Scientist: A tryptophan on a helical stretch marks this site, with strands and an aspartate-bearing loop nearby. The target is a Thoeris anti-defense 2-like domain-containing protein, or possibly one domain of it.
Target sequence: MRFGEALDDVFKYGHTMRRECWNNTLHVGYRLPDGRSEITTGYFYVKCDDVTAPYIPDALDMTAHDWVVDE
Starting minibinder: GPSRVAYVLLRFREGGREVEIELDINLDSLEVRAVVRTPEGVRVTSFTASSFTEMRMKILQIIKREYKGKASVFINSYGITIILEPQ

Structure prediction before any mutation:
Amino acid sequence: MRFGEALDDVFKYGHTMRRECWNNTLHVGYRLPDGRSEITTGYFYVKCDDVTAPYIPDALDMTAHDWVVDE
Amino acid sequence: GPSRVAYVLLRFREGGREVEIELDINLDSLEVRAVVRTPEGVRVTSFTASSFTEMRMKILQIIKREYKGKASVFINSYGITIILEPQ
Repeated sequence: MRFGEALDDVFKYGHTMRRECWNNTLHVGYRLPDGRSEITTGYFYVKCDDVTAPYIPDALDMTAHDWVVDE
Repeated sequence: GPSRVAYVLLRFREGGREVEIELDINLDSLEVRAVVRTPEGVRVTSFTASSFTEMRMKILQIIKREYKGKASVFINSYGITIILEPQ
């Protein structure tokens, strides 16, 4: 699927998304604020095994058609 | 235009253990060569990423295997920035 379709699914349903060509442990999700940090809005994150970082999409990600959504 | 190449050298000590991580990055082809030098030996890793997202996370994994403090990686077609924060 396309980036926008996958992103909408992750945002609305709390699923995760990944490029089919990525390592099977690399994925993007959406996290709501939990009141424990100074972050007061939801944010997209990228995770690979035990490493997590803010998701910053690039043009290759945004134009890719190989997105897969996982429940 | 010409290929955009980045070179990064990270050097840090945790206790008496000295670690050096050398990164050679091609920002156009998304190729990375990493050399990790530790007292236990040298580890060489080479990969081609499908995007800057994959490149970023693989570089972060390489760093976090050795570095216990907070590490941040920012990478795009303009370059790479790596920030190591003490524990």
How do they meet?

Colleague: Every structure and effect here comes from computer prediction, with nothing measured. The binder's helix lies across the site, its Met57 resting among the target's Leu26, Val46, Lys47, Cys48, Val51 and Ala53. The preceding binder loop reaches the target's Cys21, Trp22, Leu60 and Asp61.

Scientist: In the first round, is p.Phe52Tyr + p.Glu54Asp, early in the helix, deleterious to binding?

Colleague: No, it is predicted to be advantageous and becomes the running best. Tyr52 stays against the target's Asp58, losing a hydrogen bond but adding contact with its Leu60. The shorter Asp54 keeps the target's Leu26 and leaves Trp22. The added nonpolar contact may help, though neither mutation is isolated.

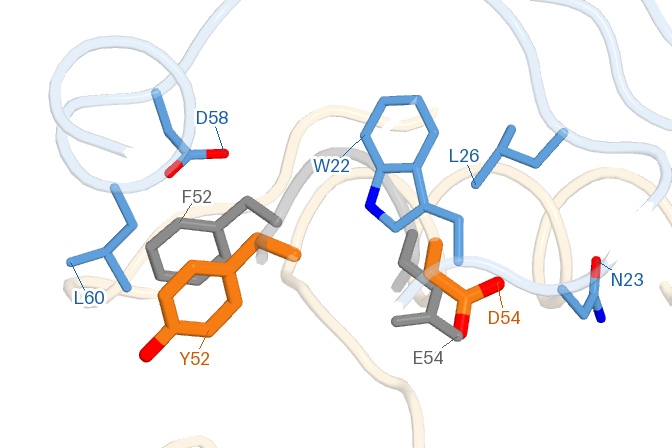
Binder p.Phe52Tyr + p.Glu54Asp near target Trp22, Leu26, Asp58 and Leu60, with old side chains gray, new ones orange and target residues blue. These views use one predicted model apiece and draw its polar contacts as dashes; a bond that most other predictions lack is treated as absent in the text.

Scientist: Rate p.Asp54Glu + p.Met57Ile as positive, negative or null for affinity.

Colleague: Negative, by prediction. Glu54 touches the target's Leu26 just as aspartate does. Ile57 keeps the target's Leu26, Cys48 and Val51 but loses Val46, Lys47 and Ala53. With these neighbors, a branched side chain may cover the patch less well than flexible methionine.

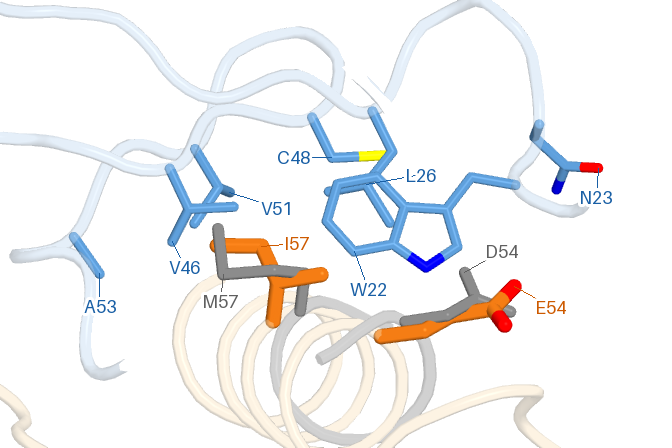
Binder p.Asp54Glu + p.Met57Ile near target Leu26, Val46, Cys48 and Val51.

Scientist: Is p.Tyr52Phe + p.Asp54Asn worth pursuing?

Colleague: No, it is expected to bind worse. Phe52 keeps tyrosine's contacts with the target's Asp58 and Leu60, while Asn54 only grazes its Trp22, Asn24 and Leu26. That looser fit or the missing tyrosine hydroxyl could be responsible.

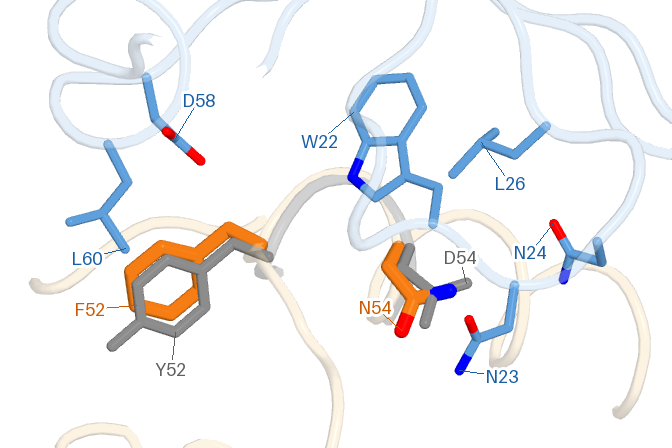
Binder p.Tyr52Phe + p.Asp54Asn near target Trp22, Leu26, Asp58 and Leu60.

Scientist: How does p.Leu60Gln + p.Phe74Met, in the helix and a strand, rank against the running best?

Colleague: Far below it in predicted binding, with no reliable placement on the target. In the running best, the binder's Leu60 touches the target's Val51, and Phe74 its Ile56. Polar glutamine and the loss of a ring could each weaken these greasy contacts.

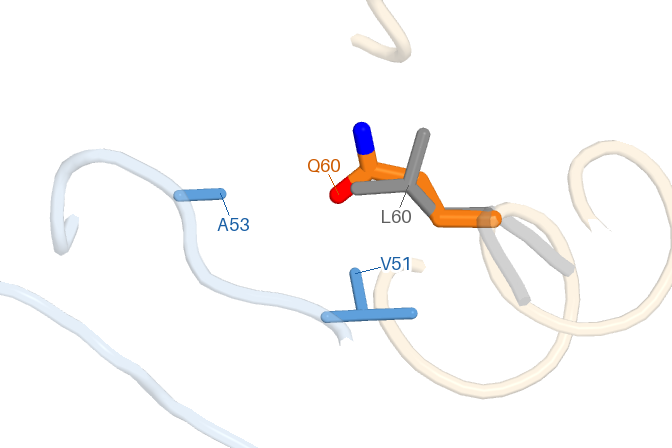
Binder p.Leu60Gln near target Val51 and Ala53.

Scientist: Is p.Ser50Ala + p.Met57Gln a better binder than the running best?

Colleague: No, it is predicted to be much poorer, and its position is uncertain. Alanine in the loop removes the hydroxyl that bonds to the backbone of the target's Cys21. Glutamine has about methionine's length, but its amide probably suits the nonpolar patch around the target's Val46 and Val51 poorly.

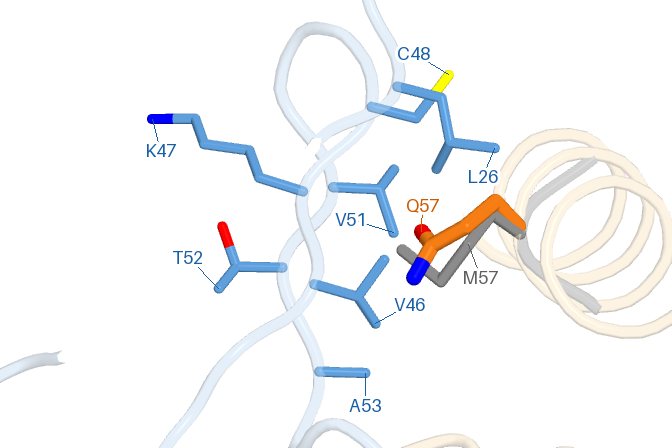
Binder p.Met57Gln, overlaid on the earlier pose, near target Leu26, Val46, Cys48 and Val51.

Scientist: Does the helix pair p.Arg56Lys + p.Leu60Thr harm binding?

Colleague: Yes, severely in the prediction, which finds no dependable pose. The binder's Arg56 bonds to the backbone of the target's Pro54 and lies against its Ile56. Lysine keeps the charge but lacks the flat guanidinium group, and threonine offers the target's Val51 less hydrocarbon than leucine. Either might matter.

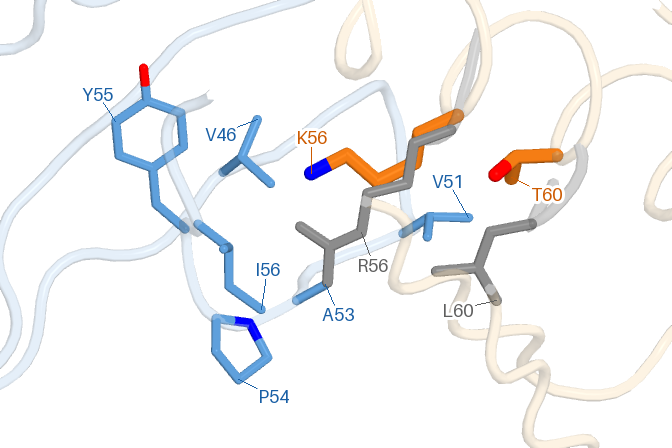
Binder p.Arg56Lys + p.Leu60Thr near target Val51, Pro54 and Ile56.

Scientist: Positive, negative or null for p.Thr53Gln + p.Leu60Ile?

Colleague: Strongly negative for predicted affinity, with no settled docking. The binder's Thr53 sits against the target's Trp22 and bonds to its Asp61, where glutamine may be too long. Isoleucine stays nonpolar, but branches nearer the backbone than leucine and may meet the target's Val51 differently.

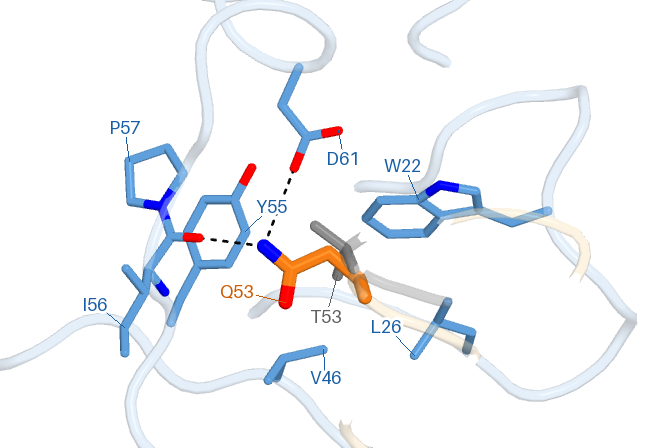
Binder p.Thr53Gln near target Trp22, Tyr55 and Asp61.

Scientist: Is there a case for pursuing p.Ser51Glu + p.Arg56Tyr?

Colleague: No, computed binding is far worse and the arrangement is unresolved. The binder's loop residue Ser51 bonds to the target's Trp22, and glutamate would bring negative charge near the target's Asp61. Tyrosine probably cannot reproduce arginine's bond to the backbone of the target's Pro54.

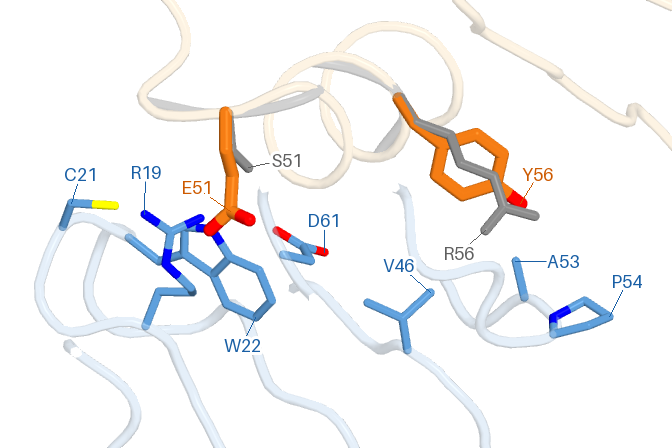
Binder p.Ser51Glu + p.Arg56Tyr, overlaid on the earlier pose, near target Trp22, Pro54 and Asp61.

Scientist: Where does p.Ser50Ala + p.Gln61Val rank?

Colleague: Above the running best in predicted binding, so it takes over. Ala50 still touches the target's Cys21, without the hydrogen bond. Val61, later in the helix, gives up a bond to the target's Asp49 but meets Cys48 as well as Val51, surfaces that suit a nonpolar group. The binder's Lys58 gains a bond to the target's Thr25, and Lys64 reaches the target's Val51. Since Ala50 is tolerated here, Gln57 looks the likelier cause of that earlier loss.

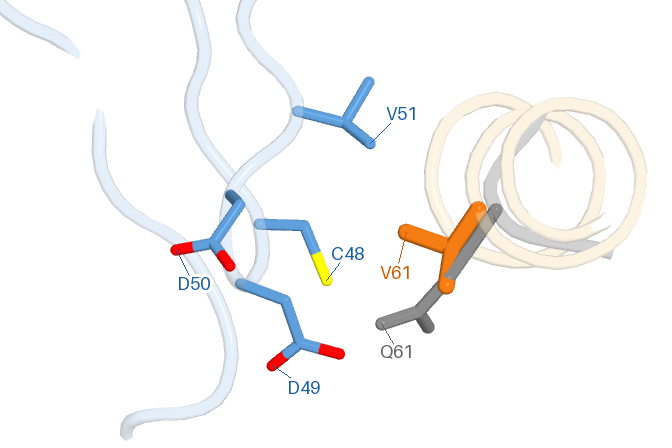
Binder p.Gln61Val near target Cys48, Asp49 and Val51.

Scientist: Does p.Tyr52Leu + p.Arg56Met + p.Met57Thr + p.Phe74His make a better binder?

Colleague: No, a far poorer one by prediction, lacking a trustworthy pose. It replaces the rings touching the target's Leu60 and Ile56, removes the arginine that bonds to its Pro54, and puts a small polar residue on the nonpolar patch. The blame cannot be divided.

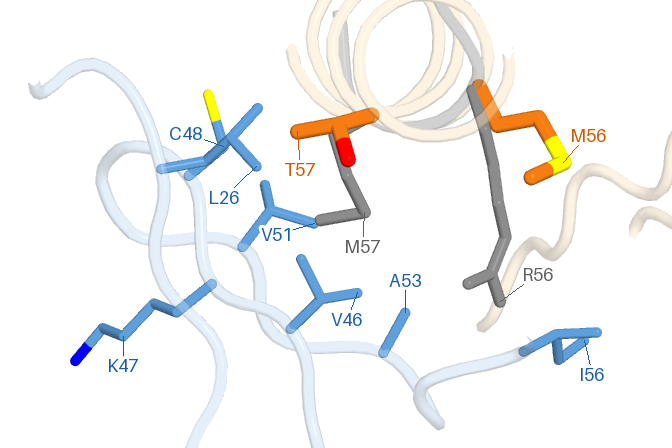
Binder p.Arg56Met + p.Met57Thr, overlaid on the earlier pose, near target Val46, Cys48, Val51 and Ile56.

Scientist: Is p.Ala50Val + p.Tyr52His + p.Met57Ala + p.Lys58Asn deleterious?

Colleague: Yes, heavily so in the model, which cannot place it with confidence. Ala57 would leave much of the patch around the target's Val46 uncovered, and Asn58 may fall short of its Thr25. Valine adds bulk by the target's Cys21, and histidine offers its Leu60 a more polar ring. Any could contribute.

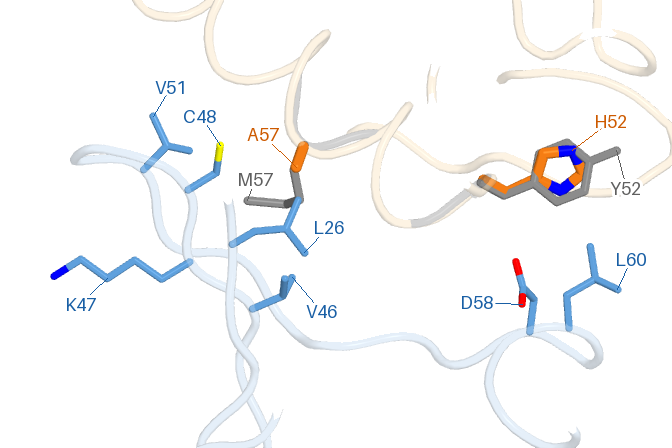
Binder p.Tyr52His + p.Met57Ala, overlaid on the earlier pose, near target Val46, Cys48, Asp58 and Leu60.

Scientist: How would you rate p.Arg56Glu + p.Arg65Tyr for affinity?

Colleague: Very negative, as predicted, with no clear binding position. The binder's Arg65 only brushes the target's Asp49, so suspicion falls more on position 56, where glutamate cannot donate a hydrogen bond to the target's Pro54 backbone. Losing positive charge may also hurt at this acidic site.

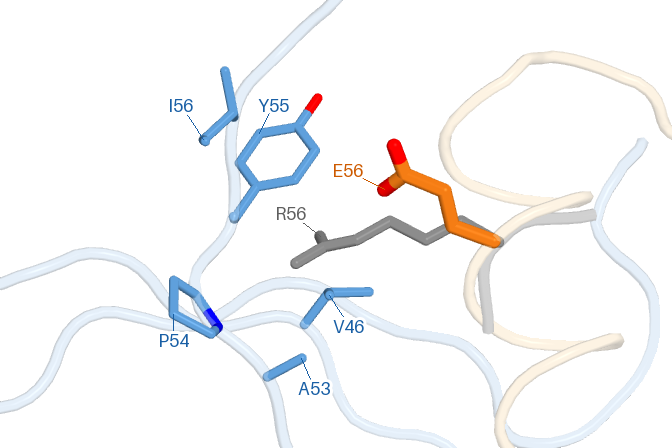
Binder p.Arg56Glu near target Pro54, Tyr55 and Ile56.

Scientist: Is p.Ala6Leu + p.Ala50Ser + p.Asp54Glu + p.Val61Gln worth taking further?

Colleague: No, modelled binding is worse. Binder position 6, in a strand, has no lasting target contact either way. Ser50 and Glu54 keep their predecessors' contacts, and Gln61 even regains the bond to the target's Asp49. However, the binder's Arg56 leaves the target's Ile56, and Lys58 loses its bond to Thr25. Those indirect losses may outweigh the gain.

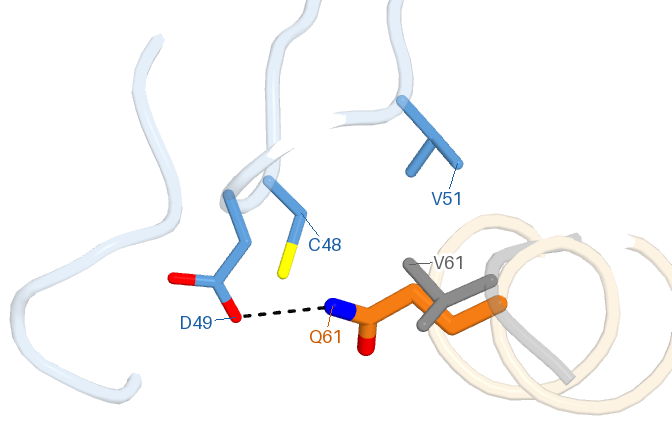
Binder p.Val61Gln near target Cys48, Asp49 and Val51.

Scientist: How should p.Thr53Ser + p.Asp54Glu + p.Met57Ile + p.Lys58Arg, all in the helix, be ranked?

Colleague: Above the running best in computed binding, and it is carried forward. Ser53 trades contacts with the target's Trp22 and Asp61 for bonds to the backbone of its Ile56 and Asp58. Glu54 now lies against the target's Trp22 and bonds to it. Ile57 covers just the target's Val46 and Cys48, while Arg58 keeps the Thr25 bond and takes over Leu26.

Nearby, the binder's Ser51 switches its bond from the target's Trp22 to Asp61, and Tyr52's backbone bonds to the target's Asp58, though the binder's Ala50 and Phe74 lose contact. Glu54 with Ile57 fared worse before, so their value seems to depend on their neighbors. Perhaps the smaller serine lets the helix settle differently.

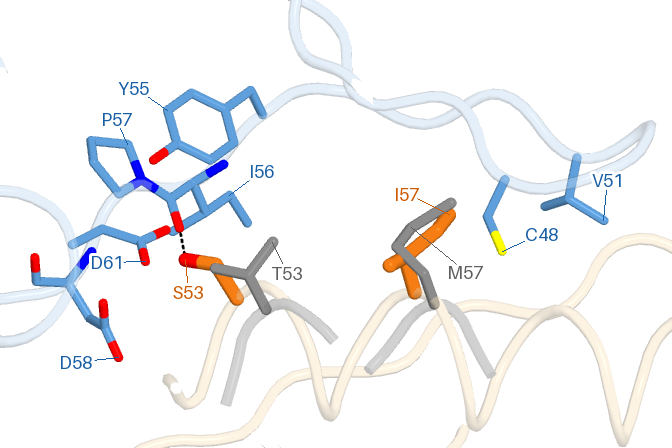
Binder p.Thr53Ser + p.Met57Ile near target Cys48, Val51, Ile56 and Asp58.

Scientist: Is p.Ser53Leu + p.Lys64Phe the better binder?

Colleague: No, it is expected to be much poorer, with no convincing pose. Leucine has no hydroxyl for the target's backbone at Ile56 and Asp58 and, like glutamine earlier, may be too large. Phenylalanine puts a rigid ring where flexible lysine meets the target's Val51.

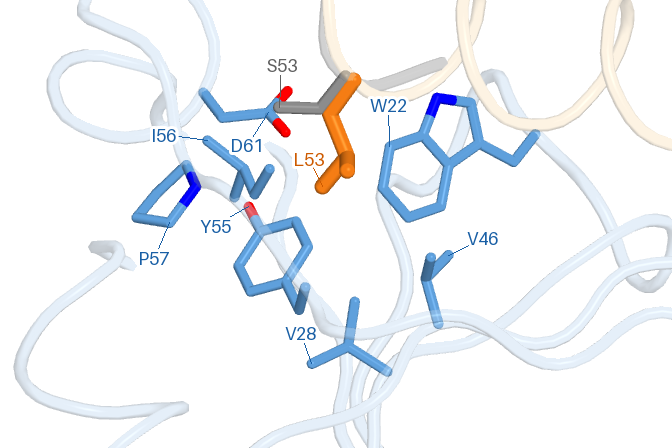
Binder p.Ser53Leu, overlaid on the earlier pose, near target Trp22, Ile56 and Asp61.

Scientist: Would p.Ser51Phe + p.Lys64Arg damage binding?

Colleague: Yes, greatly, according to the prediction, and the placement is unreliable. Phe51 cannot make serine's bond to the target's Asp61 and adds considerable bulk. Arginine beside the target's Val51 is the milder change chemically, but its effect is not isolated.

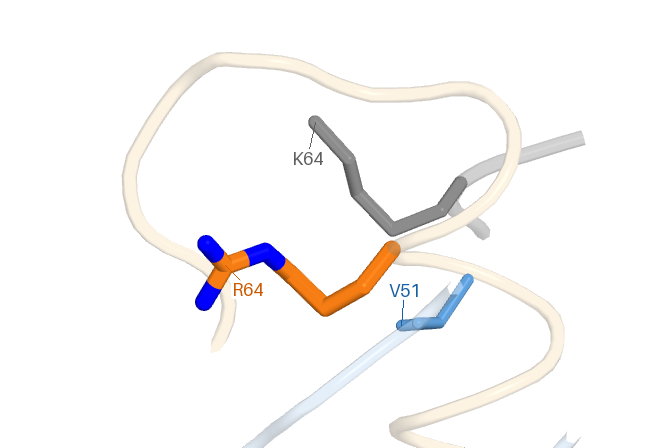
Binder p.Lys64Arg near target Val51.

Scientist: What is your rating of p.Leu30Trp + p.Leu60Tyr, in a strand and the helix?

Colleague: Strongly negative for predicted affinity. Both binder leucines only skim the target, and Trp30 makes no stable contact. Tyr60 reaches the target's Val46, Ala53 and Ile56 and bonds to its Pro54 backbone, but the binder shifts. Its Ser51 and Tyr52 lose their bonds to the target's Asp61 and Asp58, while new bonds form to Cys21 and Arg19. Added bulk may gain local contacts at the expense of the overall fit.

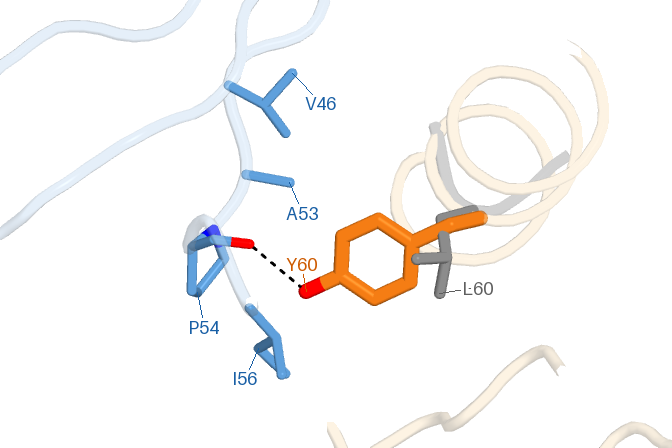
Binder p.Leu60Tyr, with the old binder overlaid on the new pose, near target Val46, Ala53, Pro54 and Ile56.

Scientist: Does p.Ser51Ala + p.Tyr52Asp + p.Leu60Val + p.Arg65Ile merit pursuing?

Colleague: No, predicted binding is far worse, with no well-defined complex. Ala51 cannot bond to the target's Asp61, and Asp52 replaces a ring with a like charge beside the target's Asp58. Binder positions 60 and 65 have little or no target contact beforehand, so contacts say little about their share.

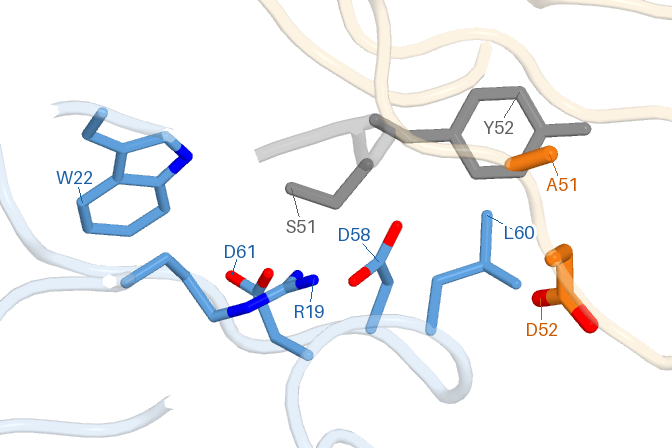
Binder p.Ser51Ala + p.Tyr52Asp, overlaid on the earlier pose, near target Asp58, Leu60 and Asp61.

Scientist: Where would you place p.Arg56Glu + p.Val61Ile?

Colleague: Far below the running best in predicted binding. Ile61 keeps valine's contacts with the target's Cys48 and Val51, but Glu56 holds neither its Pro54 nor Ile56, and the binder's Lys64 leaves Val51. Losing arginine is the likelier cause, consistent with every other replacement there.

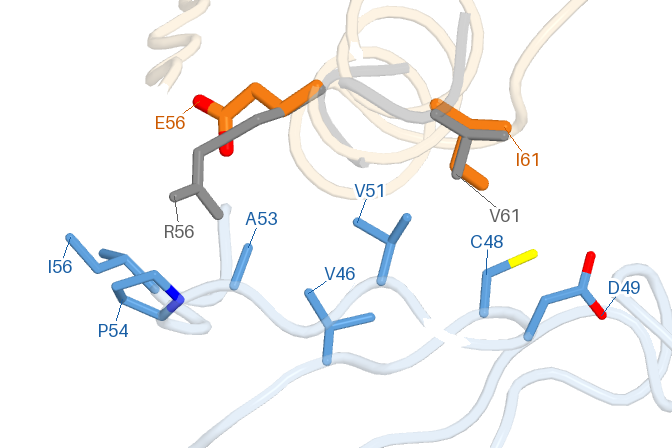
Binder p.Arg56Glu + p.Val61Ile near target Cys48, Val51, Pro54 and Ile56.

Scientist: Which design is best overall?

Colleague: The one carrying p.Ser50Ala + p.Phe52Tyr + p.Thr53Ser + p.Met57Ile + p.Lys58Arg + p.Gln61Val, with position 54 back at glutamate. It is predicted to bind far better than the start, through a confidently modelled interface.
Final sequence: GPSRVAYVLLRFREGGREVEIELDINLDSLEVRAVVRTPEGVRVTSFTAASYSEMRIRILVIIKREYKGKASVFINSYGITIILEPQ

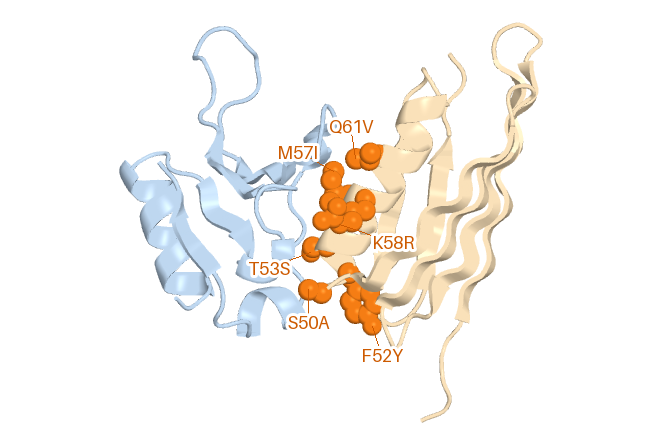
The whole final complex, with the target pale blue, the binder pale orange and side chains that differ from the start as orange spheres.

Scientist: What does this target want from a binder?

Colleague: The predictions favor small hydroxyl side chains at binder positions 51 and 53, bonding to the target's Asp61 and to its backbone at Ile56 and Asp58. Between them they favor tyrosine, against the target's Asp58 and Leu60. Arg56 should stay, for the target's Pro54 backbone and Ile56.

The target's Val46, Cys48 and Val51 suit nonpolar residues at binder positions 57 and 61, with Lys64 alongside. The binder's Glu54 serves the target's Trp22, and Arg58 its Thr25 and Leu26, but Glu54 and Ile57 appear in an improvement only together with Ser53 and Arg58.

The predictions disfavor bulk at binder positions 51 and 53, acidic residues at 51, 52 and 56, polar or tiny residues at 57, and replacing Leu60. Because mutations always come in combination, each of these preferences is an inference.